# Design review: a nanobody against a Pseudomonas DUF4404 family protein

Target sequence: MPDREKLKQQADIVSKQLEEHPDLPLEKRQALEKLVADLNFQLQMEPGAQSPSIADDFNKAAIEFESSHPGLAGAFRNIVTTLGSMGI

Starting nanobody (VHH), numbered sequentially: QGQLVESGGGLVQPGGSLRLSCADAGSTFSFAFMGWYRQAPGKERELVARIYSDGTIDYADFVKGRFTISRDNAKSTLYLQMNSLKPEDTAMYYCAKLTRLSSTDWYAYWGQGTRVTVSA

In silico complex, binder last:
């Protein structure tokens, strides 16, 4: 599977995981939704632009949610891994 | 999900102003993430400004306060007010909408573009 298609599927998984966690504070949910939207903007609307900071942002999110929301943190780590395989 | 139609481009002198409009016929306008992008000849398309569903706004660094993105939910229209225009702002300007149709799918919709020319 091409890395860009895999990354899009991983972003969709995160969006689904966010829906399955209604307990998230609104500010945290909005921040994570913006992060997912930024990834989708880069994948679908800004194909020539790459942001090295987006992998850092997902890695920080994985660390932040590792204890409280391990499924969500796992989804973030999968994105980081795929970005790494793309040389980011 | 409807079509995006840009208008308001044209020829202006350096220092001039233009207001771009993007009409969205789709039913999800107020919930969509929207933005303005531009592409100069021979260059990659780049972000100008985007507005999130919660009203948060991001501007590209080159904007430096010269442009303002806004939207009018009653008119289903996205705007870009461009002031202090420079020759390097010459480009085709595109409106774009990113929306989530389901928990698993994100879709991008693009307008046809409106041309902005800033001539010395």
């Amino acid at each position: 599977m091409p890395d860009r298609e895999k990354l899009k599927q991983q972003a969709d998984i995160v969006s689904k995981q966010l829906e399955e966690h209604p307990d998230l504070p609104l500010e945290k949910r909005q921040a994570l939704e913006k992060l997912v939207a930024d990834l989708n903007f880069q994948l679908q609307m800004e194909p020539g632009a790459q942001s090295p900071s987006i992998a850092d942002d997902f890695n920080k999110a994985a660390i932040e949610f590792e204890s409280s929301h391990p499924g969500l943190a796992g989804a973030f780590r999968n994105i980081v891994t795929t970005l790494g395989s793309m040389g980011i | 999900q409807g079509q995006l139609v840009e208008s308001g481009g044209g020829l202006v002198q350096p220092g001039g102003s233009l207001r771009l409009s993007c009409a969205d016929a789709g039913s999800t306008f107020s919930f969509a993430f929207m933005g303005w992008y531009r592409q100069a000849p021979g260059k990659e398309r780049e972000l100008v400004a985007r507005i999130y569903s919660d009203g948060t706004i991001d501007y590209a660094d080159f904007v430096k306060g010269r442009f303002t993105i806004s939207r009018d939910n009653a008119k289903s229209t996205l705007y870009l007010q461009m002031n202090s225009l420079k020759p390097e702002d010459t480009a085709m300007y595109y409106c774009a909408k990113l929306t989530r149709l389901s928990s698993t799918d994100w879709y991008a919709y693009w307008g046809q573009g409106t041309r902005v020319t800033v001539s010395a």

All structures and effects on binding described here come from computation, not from measurement.

## 1. R50L, Y52D and W106L

The first candidate replaces the binder's Arg50 and Tyr52 in CDR2 and Trp106 in CDR3. Their contacts are unknown because the starting design has no reliable pose. The changes are predicted to impair binding, so the starting design remains the parent. The candidate cannot be placed either, leaving the result unexplained.

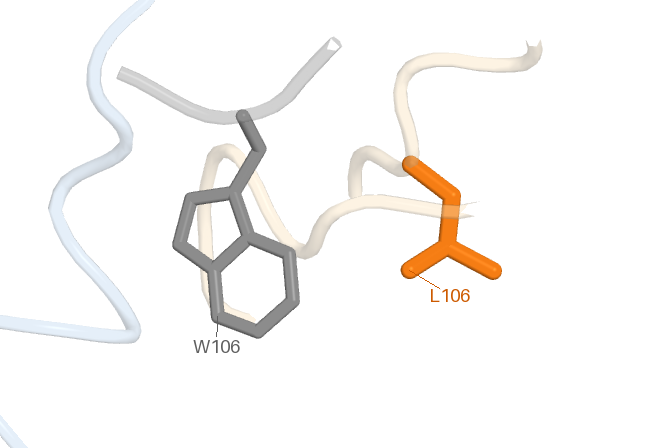
W106L, with the old side chain gray and the new one orange; target residues, blue in close-ups, are too distant to appear here. These views use one predicted model apiece and draw its polar contacts as dashes; the text follows the consensus of the predictions, so the two can differ.

## 2. D105G

Binder Asp105 in CDR3, also without assignable contacts, becomes glycine. Predicted affinity increases, and this candidate becomes the parent. A credible pose emerges, in which Gly105 only grazes target Asp12. That contact explains little; in this sequence, glycine may help the loop settle against the target.

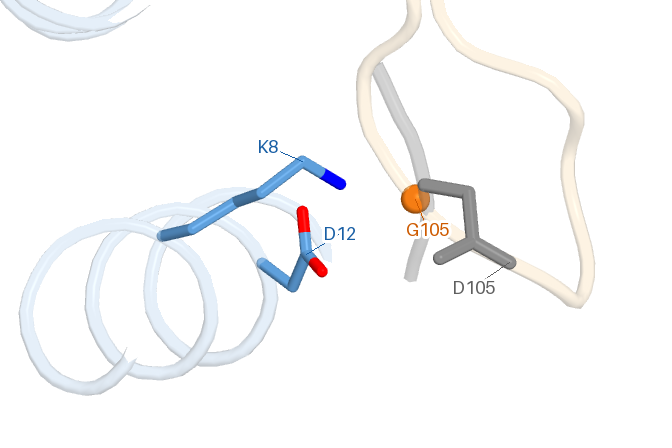
D105G beside target Lys8 and Asp12.

## 3. L98I and G105I

Two CDR3 residues become isoleucine: Leu98, which rests against target Ala37, Asn40, Phe41 and Met45, and Gly105, near target Asp12. The pair is predicted to be severely damaging and is dropped. The pose becomes uncertain. Beta-branched side chains may constrain the loop, but neither change can be blamed individually.

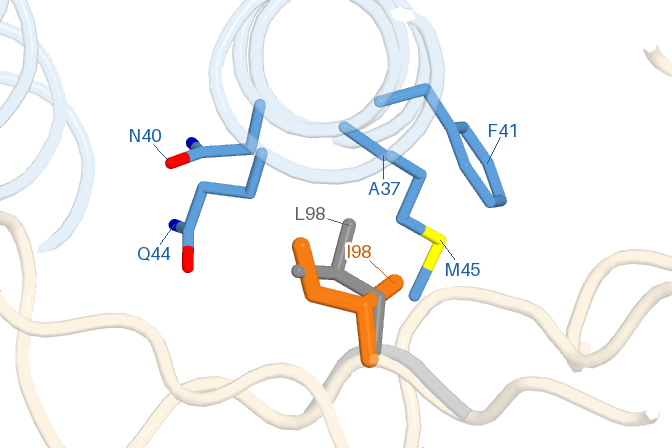
L98I among target Ala37, Asn40, Phe41, Gln44 and Met45.

## 4. L98A, T99S and W106F

This candidate shrinks three CDR3 residues: Leu98 on the patch around target Phe41, Thr99 with no lasting contact, and Trp106. The tryptophan lies against target Val36, Ala37 and Asn40, with a hydrogen bond to Ser15 and backbone hydrogen bonds to Lys8, Asp12 and Gln44. The set is computed to be highly unfavorable, and the parent stands. No dependable pose remains, plausibly because too much packing surface is removed.

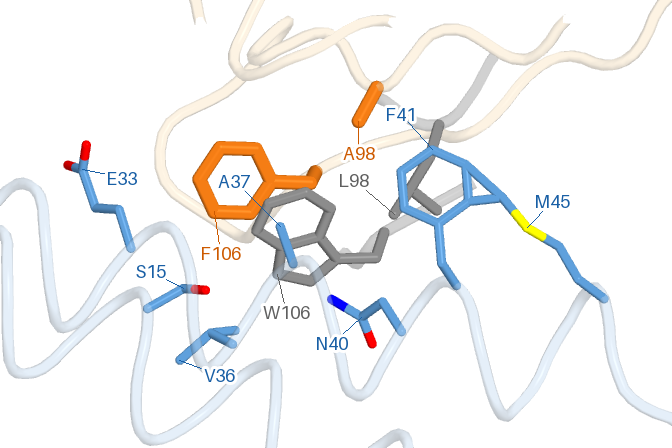
W106F and L98A with target residues including Ser15, Val36, Ala37, Asn40 and Phe41.

## 5. R50L

Binder Arg50, which leans on target Phe41 and forms a salt bridge with target Glu46, becomes leucine. Predicted affinity decreases sharply, so arginine stays. The candidate has no well-defined placement. Leucine offers nonpolar surface but no charge, suggesting that the salt bridge or the side chain's reach matters.

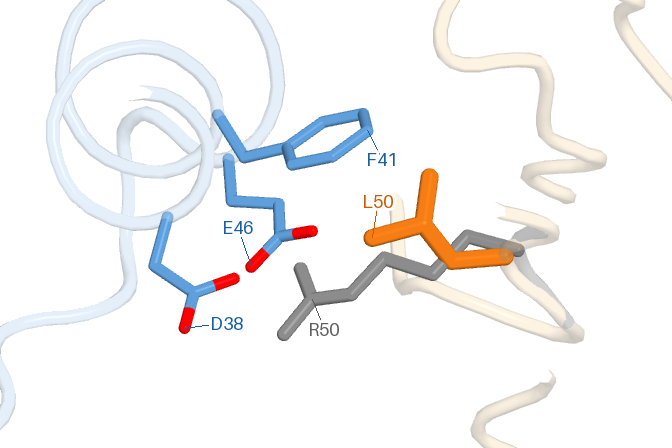
R50L near target Asp38, Phe41 and Glu46.

## 6. L98A

Alanine replaces binder Leu98, which contacts target Ala37, Asn40, Phe41 and Met45. This single change is predicted to impair binding greatly and is not kept. The pose is no longer reliable, probably because a methyl group cannot cover this largely nonpolar stretch.

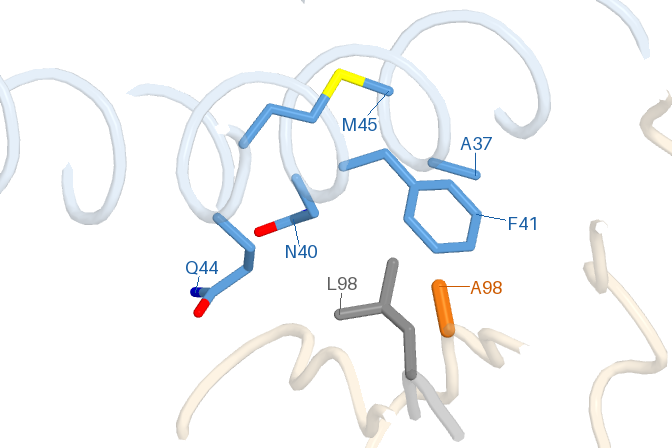
L98A facing target Ala37, Asn40, Phe41, Gln44 and Met45.

## 7. R50Y, A96S and G105D

In the parent, Arg50 engages target Phe41 and Glu46, Ala96 of CDR3 touches target Met45, and Gly105 skims target Asp12. Changing all three is predicted to be very damaging, and the parent is retained. The complex cannot be modelled with confidence. Losing the positive charge is a plausible cause, as with R50L, though the other changes may contribute.

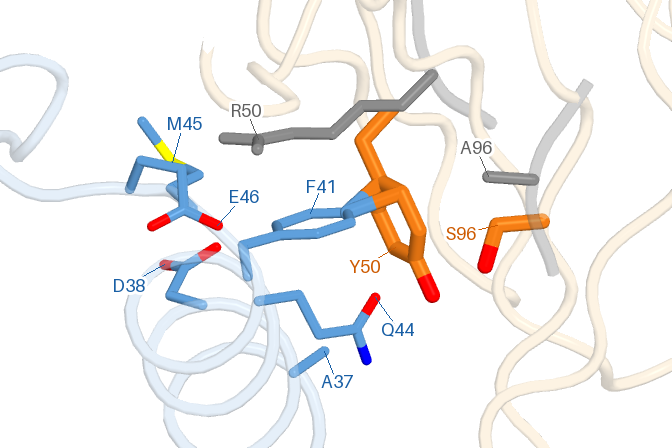
R50Y and A96S with target residues including Asp38, Phe41, Met45 and Glu46.

## 8. M34I and R50N

The changes fall on Met34 in CDR1, in marginal contact with target Phe41, and binder Arg50, the partner of target Phe41 and Glu46. Predicted affinity decreases steeply, and neither is carried forward. No trustworthy pose results. Asparagine is neutral, like leucine and tyrosine, which again suggests that binder position 50 needs a cation.

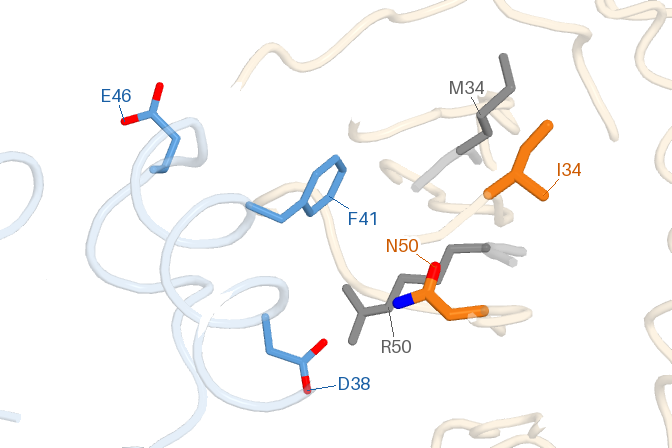
R50N and M34I near target Asp38, Phe41 and Glu46.

## 9. A108H

Histidine replaces Ala108 in CDR3, which touches target Met45 and makes a backbone hydrogen bond to target Gln44. The change is computed to be unfavorable, so alanine stays. His108 contacts and hydrogen-bonds to target Gln44, and binder Arg50 gains a salt bridge with target Asp38. However, the Met45 contact disappears, as does the backbone bond between binder Trp106 and Gln44. The larger ring may displace the neighboring loop.

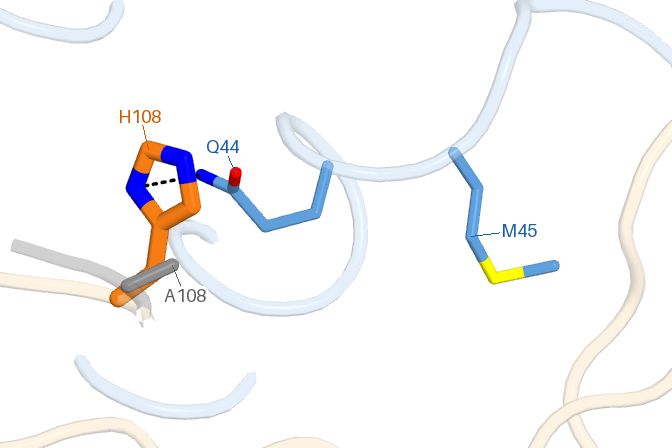
A108H beside target Gln44 and Met45.

## 10. F29S and Y52F

Phe29 in CDR1, with no persistent target contact, becomes serine. Binder Tyr52, which lies against target Lys34, Asp38 and Phe41 and hydrogen-bonds to Asp38, loses its hydroxyl. The pair is predicted to improve binding and enters the parent.

The pose shifts, leaving Phe52 against only target Lys34. Binder Arg50 and Asp54 gain salt bridges with target Asp38 and Lys34, respectively. Framework Tyr37 moves from target Glu46 to target Phe41, which Arg50 leaves. Better charge pairing may explain the gain, although the two changes are not separated.

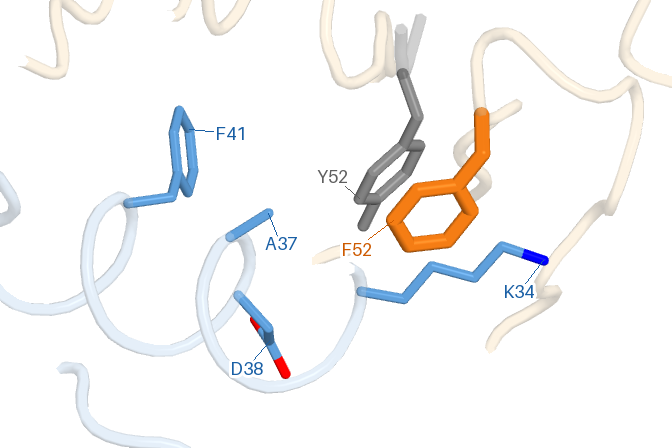
Y52F with target Lys34, Ala37, Asp38 and Phe41.

## 11. D54E and W106A

This candidate lengthens Asp54 in CDR2, the salt-bridge partner of target Lys34. It also truncates binder Trp106, which covers target Ala37 and Asn40 and has a backbone hydrogen bond to Gln44. The result is computed to be strongly unfavorable, and the parent is unchanged. The binder loses its defined placement. Removal of the indole is a likely cause, but glutamate could also disturb the salt bridge.

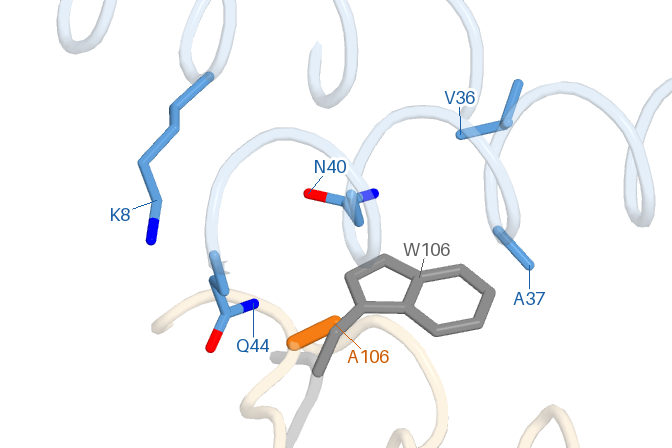
W106A with target Lys8, Val36, Ala37, Asn40 and Gln44.

## 12. R50K, G105D and Y107K

Binder Arg50 now pairs with target Asp38, while in CDR3 Gly105 has no stable contact and Tyr107 brushes target Gln44. Replacing the three is predicted to be advantageous, giving a new parent. Lys50 keeps the salt bridge, consistent with a need for positive charge. Asp105 and Lys107 only graze target Lys8 and Gln44, respectively.

Framework Arg45 gains a backbone-to-backbone hydrogen bond with target Gln50, and binder Trp106 gains a hydrogen bond to target Asn40. These may account for the benefit, which no single change can claim. Glycine at binder position 105 is evidently dispensable in this background.

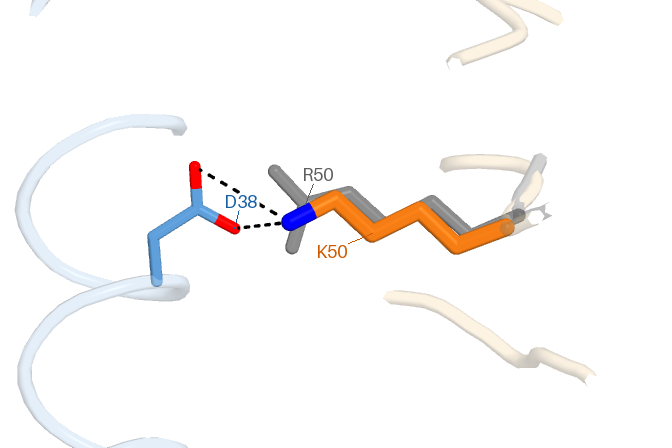
R50K opposite target Asp38.

## 13. A32H

Ala32 in CDR1, just within reach of target Ala37, becomes histidine. Predicted affinity decreases markedly, and the change is discarded. His32 presses against Ala37, while binder Trp106 loses its hydrogen bond to target Asn40. Bulk may be awkward here, but the contacts do not fully explain so large a drop.

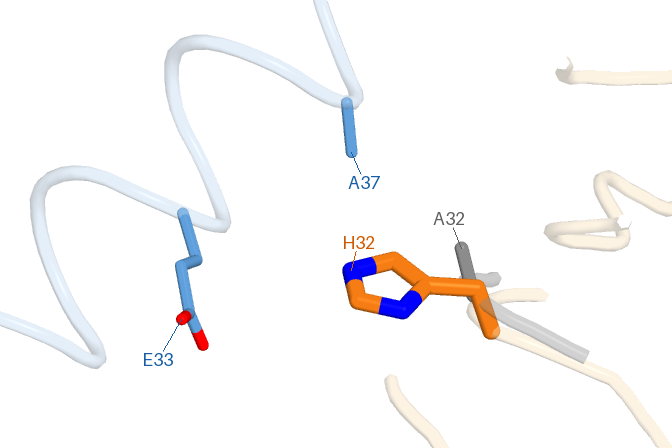
A32H near target Glu33 and Ala37.

## 14. L98I and S103I

Isoleucine replaces two CDR3 residues. Leu98 sits against target Ala37 and Phe41, and Ser103 has a hydrogen bond to target Glu19 and a backbone one to target Ser15. The pair is computed to be favorable and is carried forward.

Ile98 now meets target Asn40 and Phe41, while Ile103 lies against Ser15 and Glu19. Packing may be worth more there than exposed hydrogen bonds, though neither change is tested alone. The earlier loss with L98I may therefore reflect G105I or the different parent.

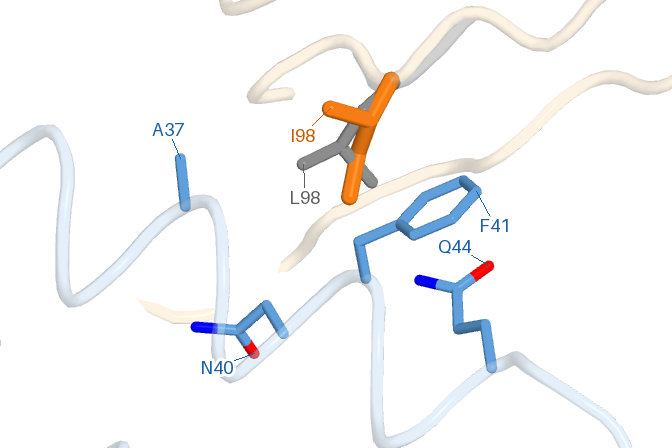
L98I among target Ala37, Asn40, Phe41 and Gln44.

## 15. F52Y, I98A and W106F

The parent's Phe52 touches target Lys34, and its Ile98 touches target Asn40 and Phe41. Its Trp106 covers target Val36, Ala37 and Asn40, with a backbone hydrogen bond to Gln44. Changing them together is predicted to impair binding severely, so the parent stays.

In a shifted pose, Tyr52 scarcely reaches target Lys34 and Asp38, and Ala98 makes no consistent contact. Phe106 keeps the backbone bond but rests on target Ala37 and Phe41. Despite new contacts elsewhere, binder Asp54 and Thr56 lose their bonds to target Lys34. As with L98A, reduced CDR3 packing probably contributes.

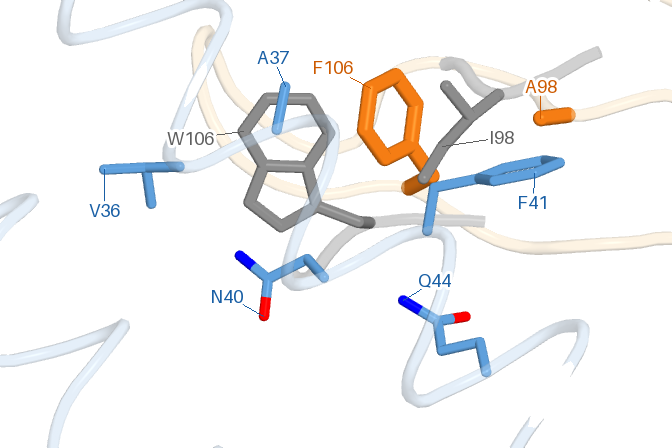
W106F and I98A with target Val36, Ala37, Asn40, Phe41 and Gln44.

## 16. A32M and F33R

Both changes lie in CDR1, where Ala32 lightly touches target Ala37 and Phe33 spans target Ala37, Asp38 and Phe41. They are predicted to be damaging and are not adopted. Met32 finds no steady partner, while Arg33 forms a salt bridge with Asp38 and still contacts Phe41. The new ion pair may not repay the lost aromatic packing, or methionine may be too bulky.

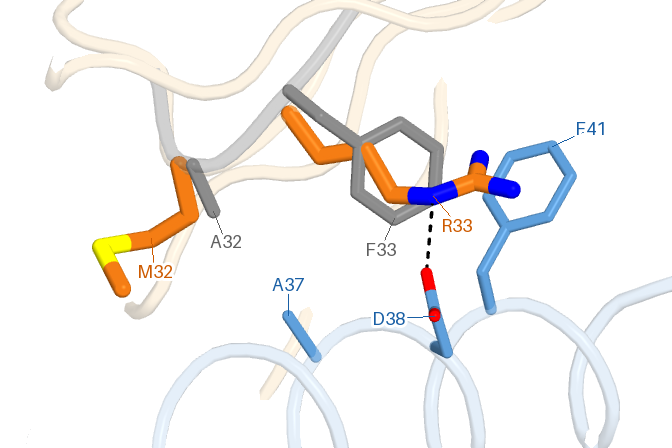
F33R and A32M beside target Ala37, Asp38 and Phe41.

## The resulting design

Candidate 14 is the best overall, with far better predicted binding than the start and a moderately confident modelled interface. It carries F29S, R50K, Y52F, L98I, S103I and Y107K, with position 105 back to aspartate.

Final sequence: QGQLVESGGGLVQPGGSLRLSCADAGSTSSFAFMGWYRQAPGKERELVAKIFSDGTIDYADFVKGRFTISRDNAKSTLYLQMNSLKPEDTAMYYCAKITRLSITDWKAYWGQGTRVTVSA

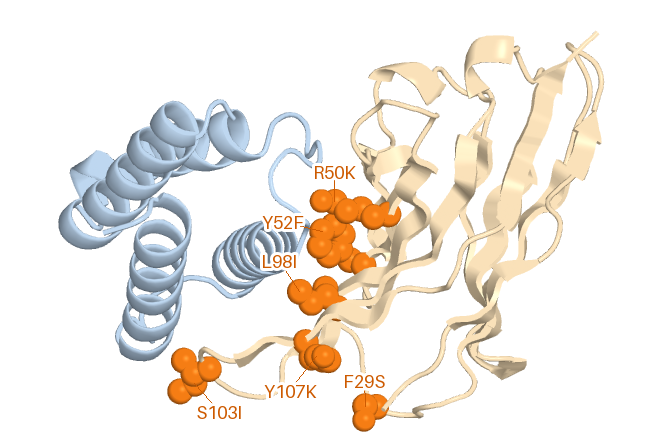
The final complex, with the target pale blue, the binder pale orange and side chains that differ from the start as orange spheres.

## What this target wants from a binder

The predictions favor nonpolar coverage of the target helix around Phe41, supplied by binder Phe33, Tyr37, Ala96, Ile98, Ala108 and Trp110. Binder position 98 suits leucine or, in the final background, isoleucine. Position 106 favors tryptophan against target Val36, Ala37 and Asn40, although it is never replaced alone. Binder Trp106 and Ala108 also make backbone hydrogen bonds to target Gln44.

Around this core, the models favor complementary charges: a cation at binder position 50 for target Asp38, and binder Asp54, supported by Phe52 and Thr56, for target Lys34. Binder Ile103 and Thr104 reach the target helix bearing Lys8 to Glu19, while framework residues 44 to 46 meet the target loop at Gly48 and Gln50.

In the binder, the predictions argue against neutral residues at 50, alanine at 98, smaller side chains at 106, and histidine at 32 or 108. They also favor retesting changes when the parent changes, since L98I and G105D each appear in both unfavorable and favorable combinations.